The target is pathogenesis-related protein 1 from Asparagus officinalis.

Target sequence: MSSGSWSHEVAVNVAAGRMFKAAMLDWHNLGPKIVPDFIAGGSVVSGDGSVGTIREIKINNPAIPFSYVKERLDFVDHDKFEVKQTLVEGGGLGKMFECATTHFKFEPSSNGGCLVKVTASYKILPGVADESAKAKEGITNHMKATEAYLLANPTAYV

Starting binder: MRPPLTDEQAKAFVLRVVRRAVAAARSTEDPSVAIPFKASAIYMMRQALLSNPQLREAMMRIIKKETRDLPALQREVLRVVYGPEAVQ

The predicted pose of the binder on its target:
Amino acid sequence: MSSGSWSHEVAVNVAAGRMFKAAMLDWHNLGPKIVPDFIAGGSVVSGDGSVGTIREIKINNPAIPFSYVKERLDFVDHDKFEVKQTLVEGGGLGKMFECATTHFKFEPSSNGGCLVKVTASYKILPGVADESAKAKEGITNHMKATEAYLLANPTAYV
Amino acid sequence: MRPPLTDEQAKAFVLRVVRRAVAAARSTEDPSVAIPFKASAIYMMRQALLSNPQLREAMMRIIKKETRDLPALQREVLRVVYGPEAVQ
């Protein structure tokens, strides 16, 4: 069993509040709409969107070794555009990870966009290869698709 | 857990995804859908290359063939997926 962590940053040309709402808070609705080749569906499994809420994202990308994730919302700061989530089912839990948590923060940039900062912390099960590069690329895909949507829809998530 | 893609499945995936990017680039319909779909397709190709580095040349050939009539799209895909040197 080995513990690990990594960080990743994605710069986008959309305001932090809009990115936070679209990419994090509403992704279970937005993702299937704009990227059906990645996201087959999304739903709230339990909760009302506050801390403790569990959301499911169904994955429609055959390059990803799992078909869904369920994550619990552990922390939300609507003013600082921060969220922490913990994997509770799927997403390689029990197969790749004993535990995994992500922290997203959307920091406003002086040019009107934002810097998306992501930190992941986890324990990898014995014999499992480190897949952090693939995870970072998936996050970049997620943020850049959301950016493209918001630039094309300037009144969305204001 | 799903098994890893075979080389043929990975190439078929890239072919499908690049064709969706081409269709999005040619679309005169609602840009609020076409633009994010194109962006997503390009980054899906990049993720496929990262997961299948042995297919670097085969994937480039597929991408170049499918985008030969859309040079702006081809430059964008090659730059994002392979880096700026690939556009020269």

Every structure and effect described here comes from a computational prediction, not a measurement.

## Variant 1: positions 31 and 32

Q: What do the binder mutations P31->F and S32->T do to the predicted strength of the complex?

A: Nothing notable, so the starting binder remains the current lead. Both positions, in the binder's second helix, originally just graze the target. F31 now rests on target A152 and T32 on target N153, to no evident benefit.

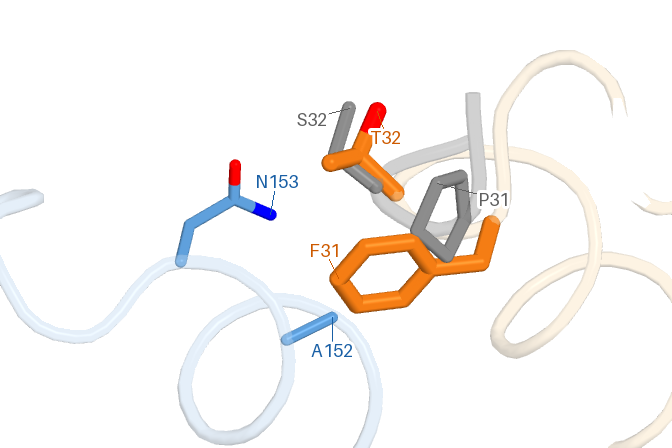
P31->F and S32->T near target A152 and N153, with old side chains in gray, new ones in orange and target residues in blue. In every panel, a dashed line is a polar contact in that particular model; the text counts only contacts that most of the models share.

## Variant 2: position 46

Q: True or false: the R46->K variant and the current lead are predicted to bind about equally?

A: False; the variant is predicted to bind worse. R46 forms a salt bridge with target E137, while the lysine version cannot be placed reliably. The charge is unchanged, so arginine's reach or forked tip probably matters.

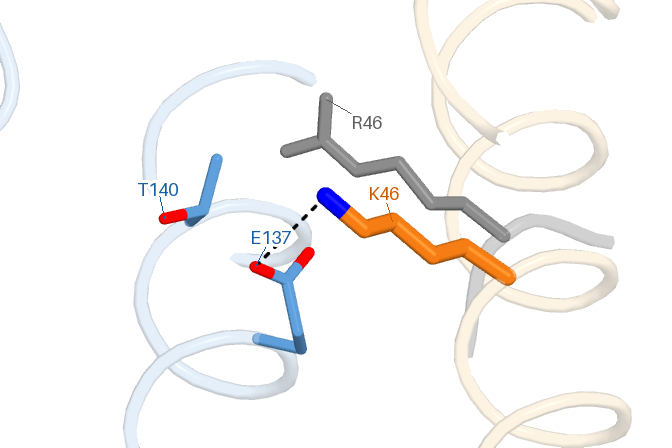
R46->K beside target E137 and T140.

## Variant 3: position 1

Q: Does M1->E reduce the binder's predicted affinity?

A: No, it stays about the same. M1 lies against target P65, K95 and M96. Glutamate instead touches target F66 and hydrogen-bonds to the backbone of target P65 and S67, apparently an even trade for this terminal loop.

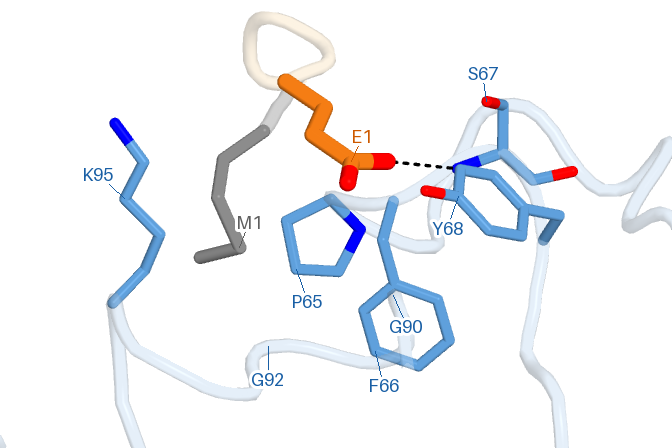
M1->E near target P65, F66, S67 and K95.

## Variant 4: positions 13 and 32

Q: Is the variant with F13->L and S32->A expected to bind worse than the current lead?

A: No, they're comparable. In the first helix, leucine takes over phenylalanine's contact with target P62, suggesting that another hydrophobic side chain can serve. Position 32 still only brushes the target.

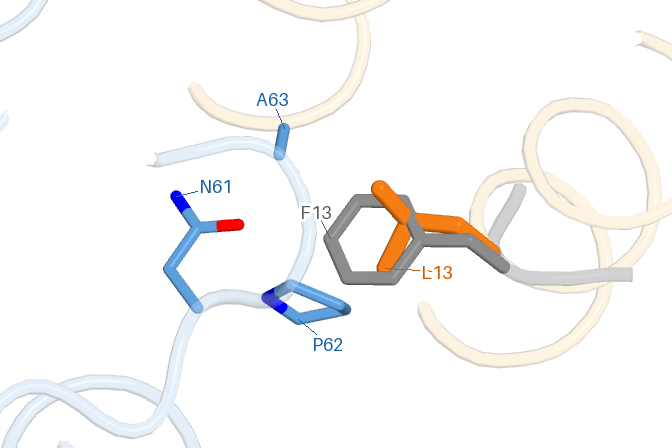
F13->L beside target N61, P62 and A63.

## Variant 5: positions 31 and 43

Q: What do P31->F and Y43->E do to the modelled strength of the complex?

A: They weaken it greatly, leaving no trustworthy binding pose. P31 is peripheral, whereas Y43 lies across target helix residues T140, N141 and K144. A short, charged glutamate would plausibly cover that surface poorly, though it is not tested alone.

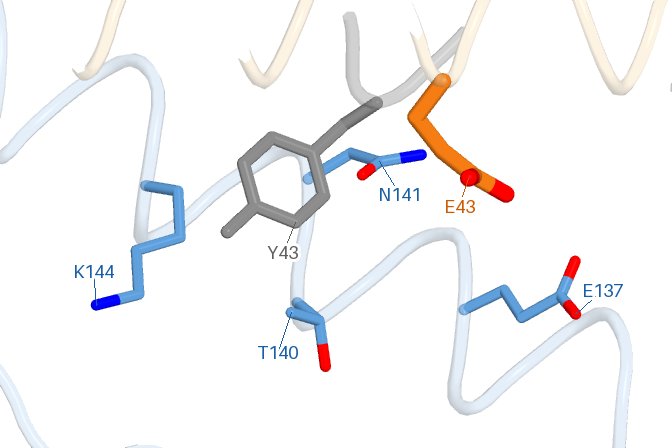
Y43->E near target E137, T140, N141 and K144.

## Variant 6: position 36

Q: True or false: P36->G leaves predicted binding about where it is?

A: False; it gets worse. P36 nestles against target I34, A148 and Y149, and the glycine variant has no dependable pose. Glycine likely leaves this nonpolar patch uncovered and loosens the binder's second helix.

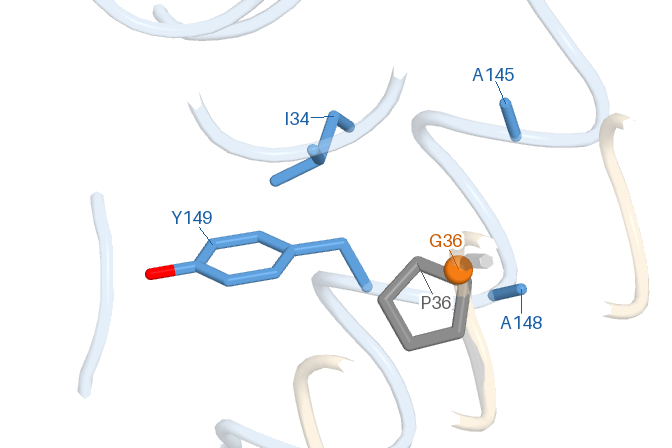
P36->G among target I34, A145, A148 and Y149.

## Variant 7: position 39

Q: Does A39->W reduce the computed affinity?

A: Yes, sharply. A39 just reaches target K144 and A148, and with tryptophan the binder's placement becomes uncertain. The gap between the two helices is probably too narrow for so large a ring.

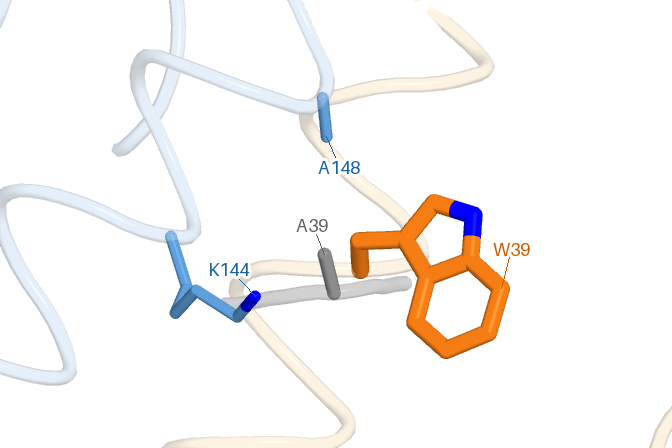
A39->W facing target K144 and A148.

## Variant 8: positions 13 and 31

Q: Is the variant with F13->K and P31->V predicted to bind worse than the current lead?

A: Yes, far worse, and no convincing complex forms. Lysine puts a charge where F13 meets the nonpolar ring of target P62, while valine replaces a proline near target A152. Either could contribute.

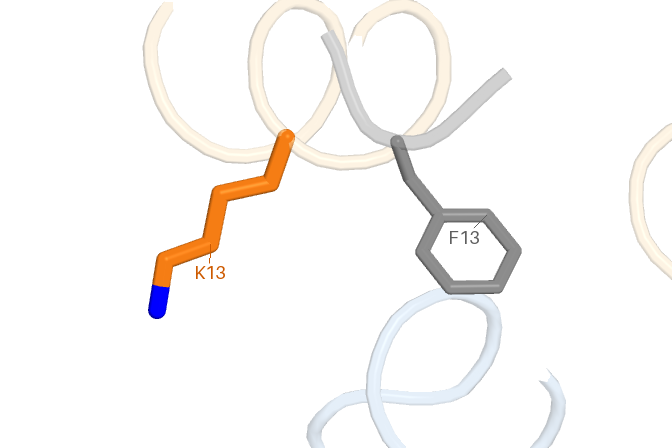
F13->K, with the old binder laid onto the new pose and no target residue close enough to draw.

## Variant 9: position 55

Q: What does L55->A do to the predicted strength of the complex?

A: It weakens it, and the pose becomes unreliable. L55 sits in a loop with no consistent target contact, so the interface doesn't explain this. The leucine may support the binder's own fold.

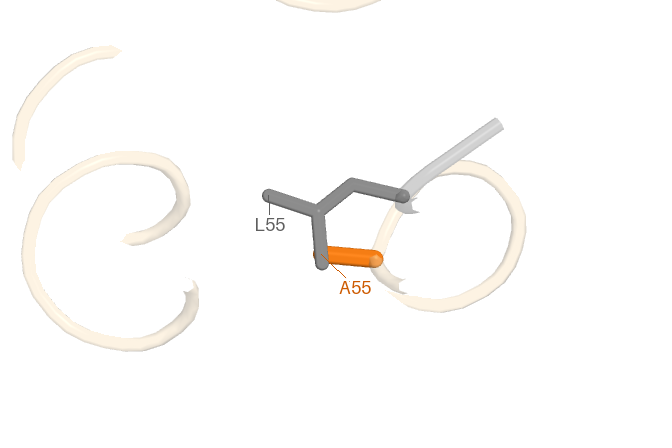
L55->A, with no target residue close enough to draw.

## Variant 10: positions 1 and 32

Q: True or false: the variant with M1->E and S32->A is expected to bind about as well as the current lead?

A: True. E1 trades methionine's broader packing for a salt bridge with target K95, and A32, like serine, skims target Y149, A152 and N153. The starting binder still leads.

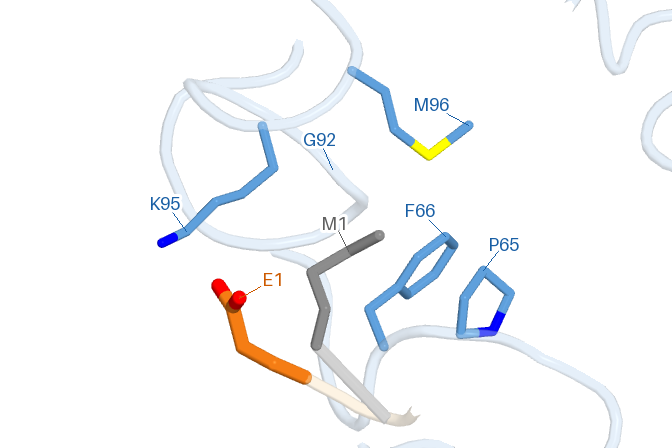
M1->E near target P65, K95 and M96.

## Variant 11: positions 2 and 16

Q: Do R2->I and R16->K reduce the modelled affinity?

A: Yes, by a lot. R2 hydrogen-bonds to the backbone of target N61, I64 and F66, which isoleucine's side chain cannot do, and R16 grazes target P62. With two mutations and an uncertain new pose, the cause remains open.

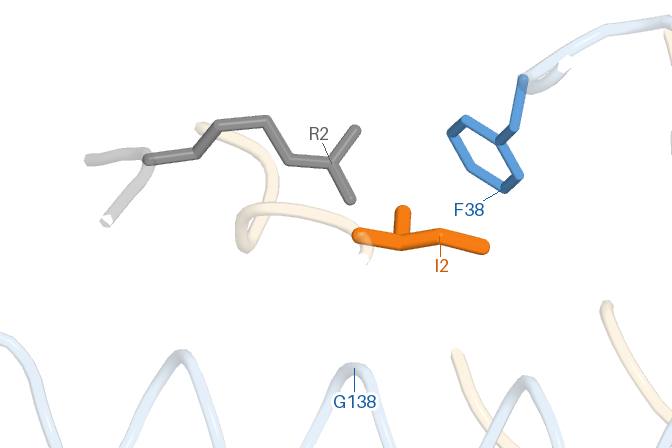
R2->I near target F38 and G138, with the old binder laid onto the new pose.

## Variant 12: positions 39 and 47

Q: Is the variant with A39->T and Q47->M predicted to bind worse than the current lead?

A: No, it's far better, and it becomes the current lead. T39 presses on target K144, which alanine hardly reaches. M47 gives up glutamine's hydrogen bond to target N61 but adds packing against target A63 and I64. Binder S40 also gains hydrogen bonds to target N141. A snugger second helix may explain the gain, which belongs to the pair.

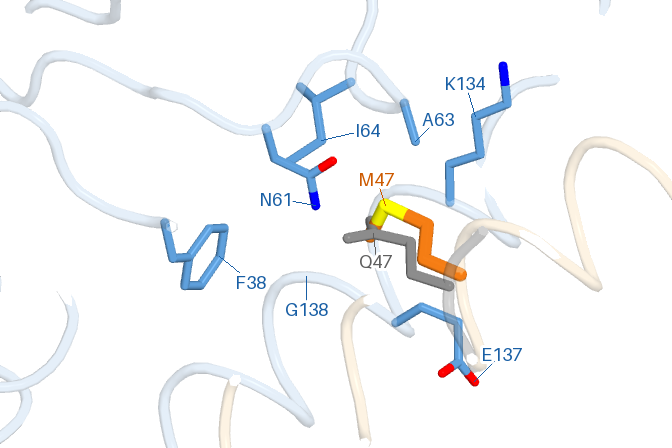
Q47->M among target N61, A63, I64 and E137.

## Variant 13: positions 2 and 20

Q: What do R2->L and R20->N do to the computed strength of the complex?

A: Nothing notable, and neither is kept. L2 loses arginine's side-chain hydrogen bonds but retains the backbone bond to target P65. N20 replaces a salt bridge to target D37 with a hydrogen bond. Despite variant 11, R2 appears dispensable, at least in this setting.

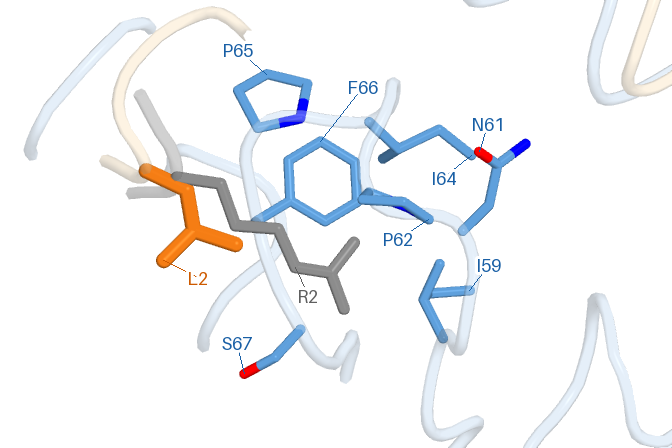
R2->L beside target N61, I64, P65 and F66.

## Variant 14: positions 37 and 43

Q: True or false: the variant with F37->Y and Y43->G matches the current lead in predicted binding?

A: False; it is far worse. Y37 gains a hydrogen bond to target D37 and shifts its packing from target P36 to F38. G43 offers a backbone hydrogen bond to target N141, but tyrosine's broad cover of that helix is gone. This echoes variant 5, again without isolating position 43.

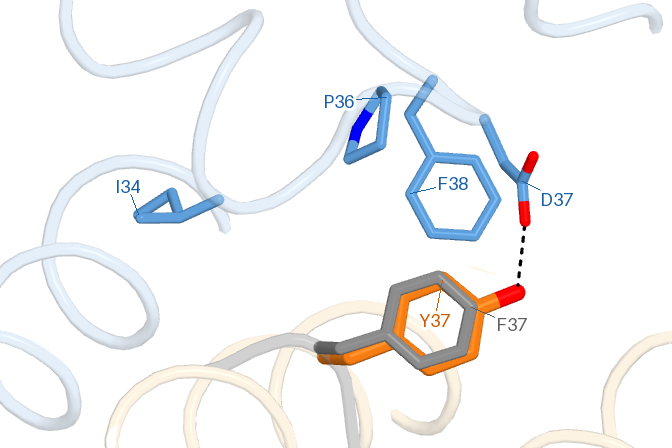
F37->Y near target P36, D37 and F38.

## Variant 15: position 36

Q: Does P36->A reduce the predicted affinity?

A: No, it raises it, and the mutation joins the current lead. A36 still touches target I34 and Y149, while binder S32 settles onto target Y149 and A152. Alanine may suit the helix better than proline while keeping the small nonpolar side chain that glycine lacks.

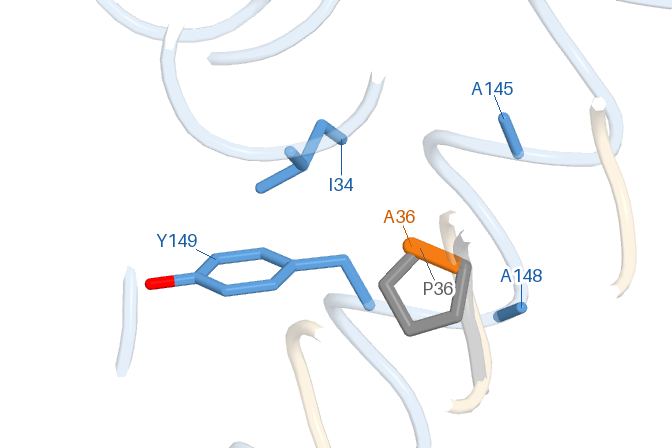
P36->A among target I34, A145, A148 and Y149.

## Variant 16: positions 37 and 48

Q: Is the variant with F37->Q and A48->L expected to bind worse than the current lead?

A: No, it's slightly better, and both mutations carry forward. Where F37 lies on target P36 and D37, Q37 touches target I34 and P36 and hydrogen-bonds to the backbone of target K33. L48 just reaches target A63, where alanine has no steady contact. Their contributions can't be separated.

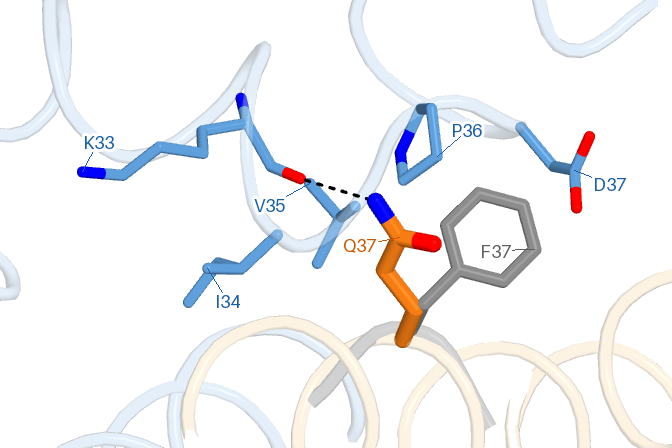
F37->Q beside target K33, I34, P36 and D37.

## Variant 17: positions 20 and 32

Q: What do R20->Y and S32->R do to the modelled strength of the complex?

A: They weaken it. Y20 still touches target D37 but loses the salt bridge, and R32 gives up serine's contact with target Y149. Since variant 13 tolerates asparagine at 20, the trouble may be added bulk or the absence of any polar bond from that position.

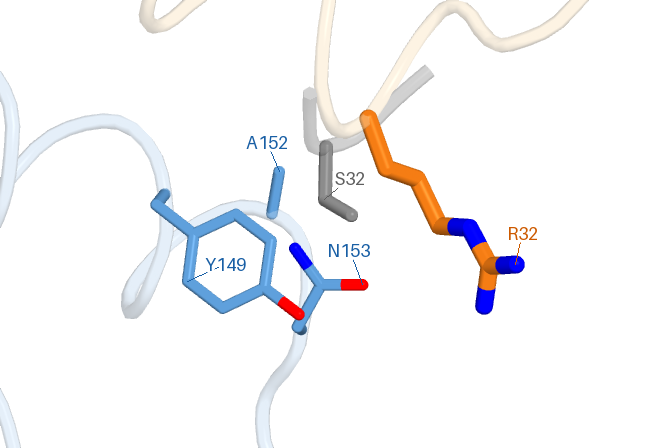
S32->R near target Y149, A152 and N153.

## Variant 18: position 37

Q: True or false: the Q37->V variant and the current lead are predicted to bind about equally?

A: True, so glutamine stays. Valine keeps the packing against target I34 and P36 without the hydrogen bond to target K33, suggesting that this bond is optional.

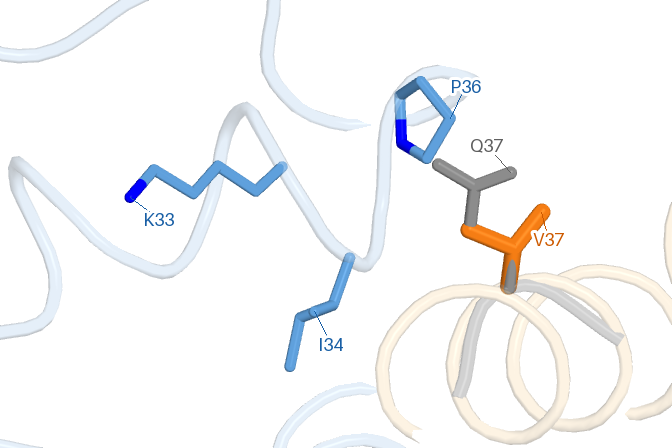
Q37->V beside target K33, I34 and P36.

## What this target wants

The best design is variant 16, which carries P36->A, F37->Q, A39->T, Q47->M and A48->L and is predicted to bind far better than the start.

Final binder: MRPPLTDEQAKAFVLRVVRRAVAAARSTEDPSVAIAQKTSAIYMMRMLLLSNPQLREAMMRIIKKETRDLPALQREVLRVVYGPEAVQ

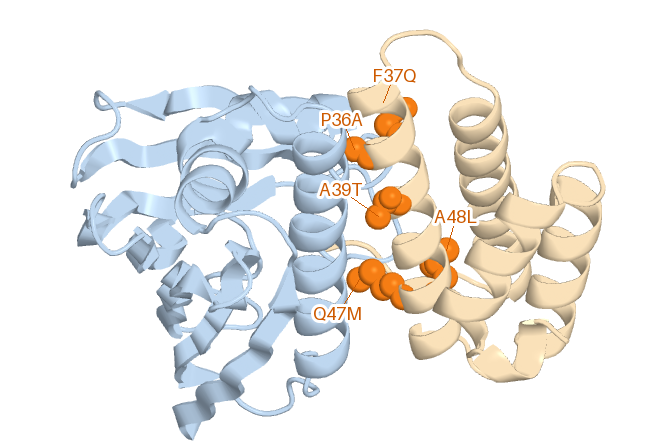
The final complex, with the target in pale blue, the binder in pale orange and side chains that differ from the start as orange spheres.

The predictions favor a close fit along the binder's second helix. Against target I34 and Y149, binder position 36 prefers alanine to proline or glycine. Threonine at 39 and methionine at 47, reaching target K144 and I64 respectively, together give the largest gain. Arginine suits 46 better than lysine opposite target E137, and tyrosine looks worth keeping at 43, over target T140, N141 and K144. Position 37 accepts glutamine or valine.

Elsewhere on the binder, the predictions favor a hydrophobic residue at 13 against target P62, a polar partner for target D37 at 20, and leucine over alanine at 55. Position 1 is forgiving, and 32 tolerates small residues. They argue against tryptophan at 39 and, less certainly because the mutations come in pairs, against lysine at 13 and glutamate or glycine at 43.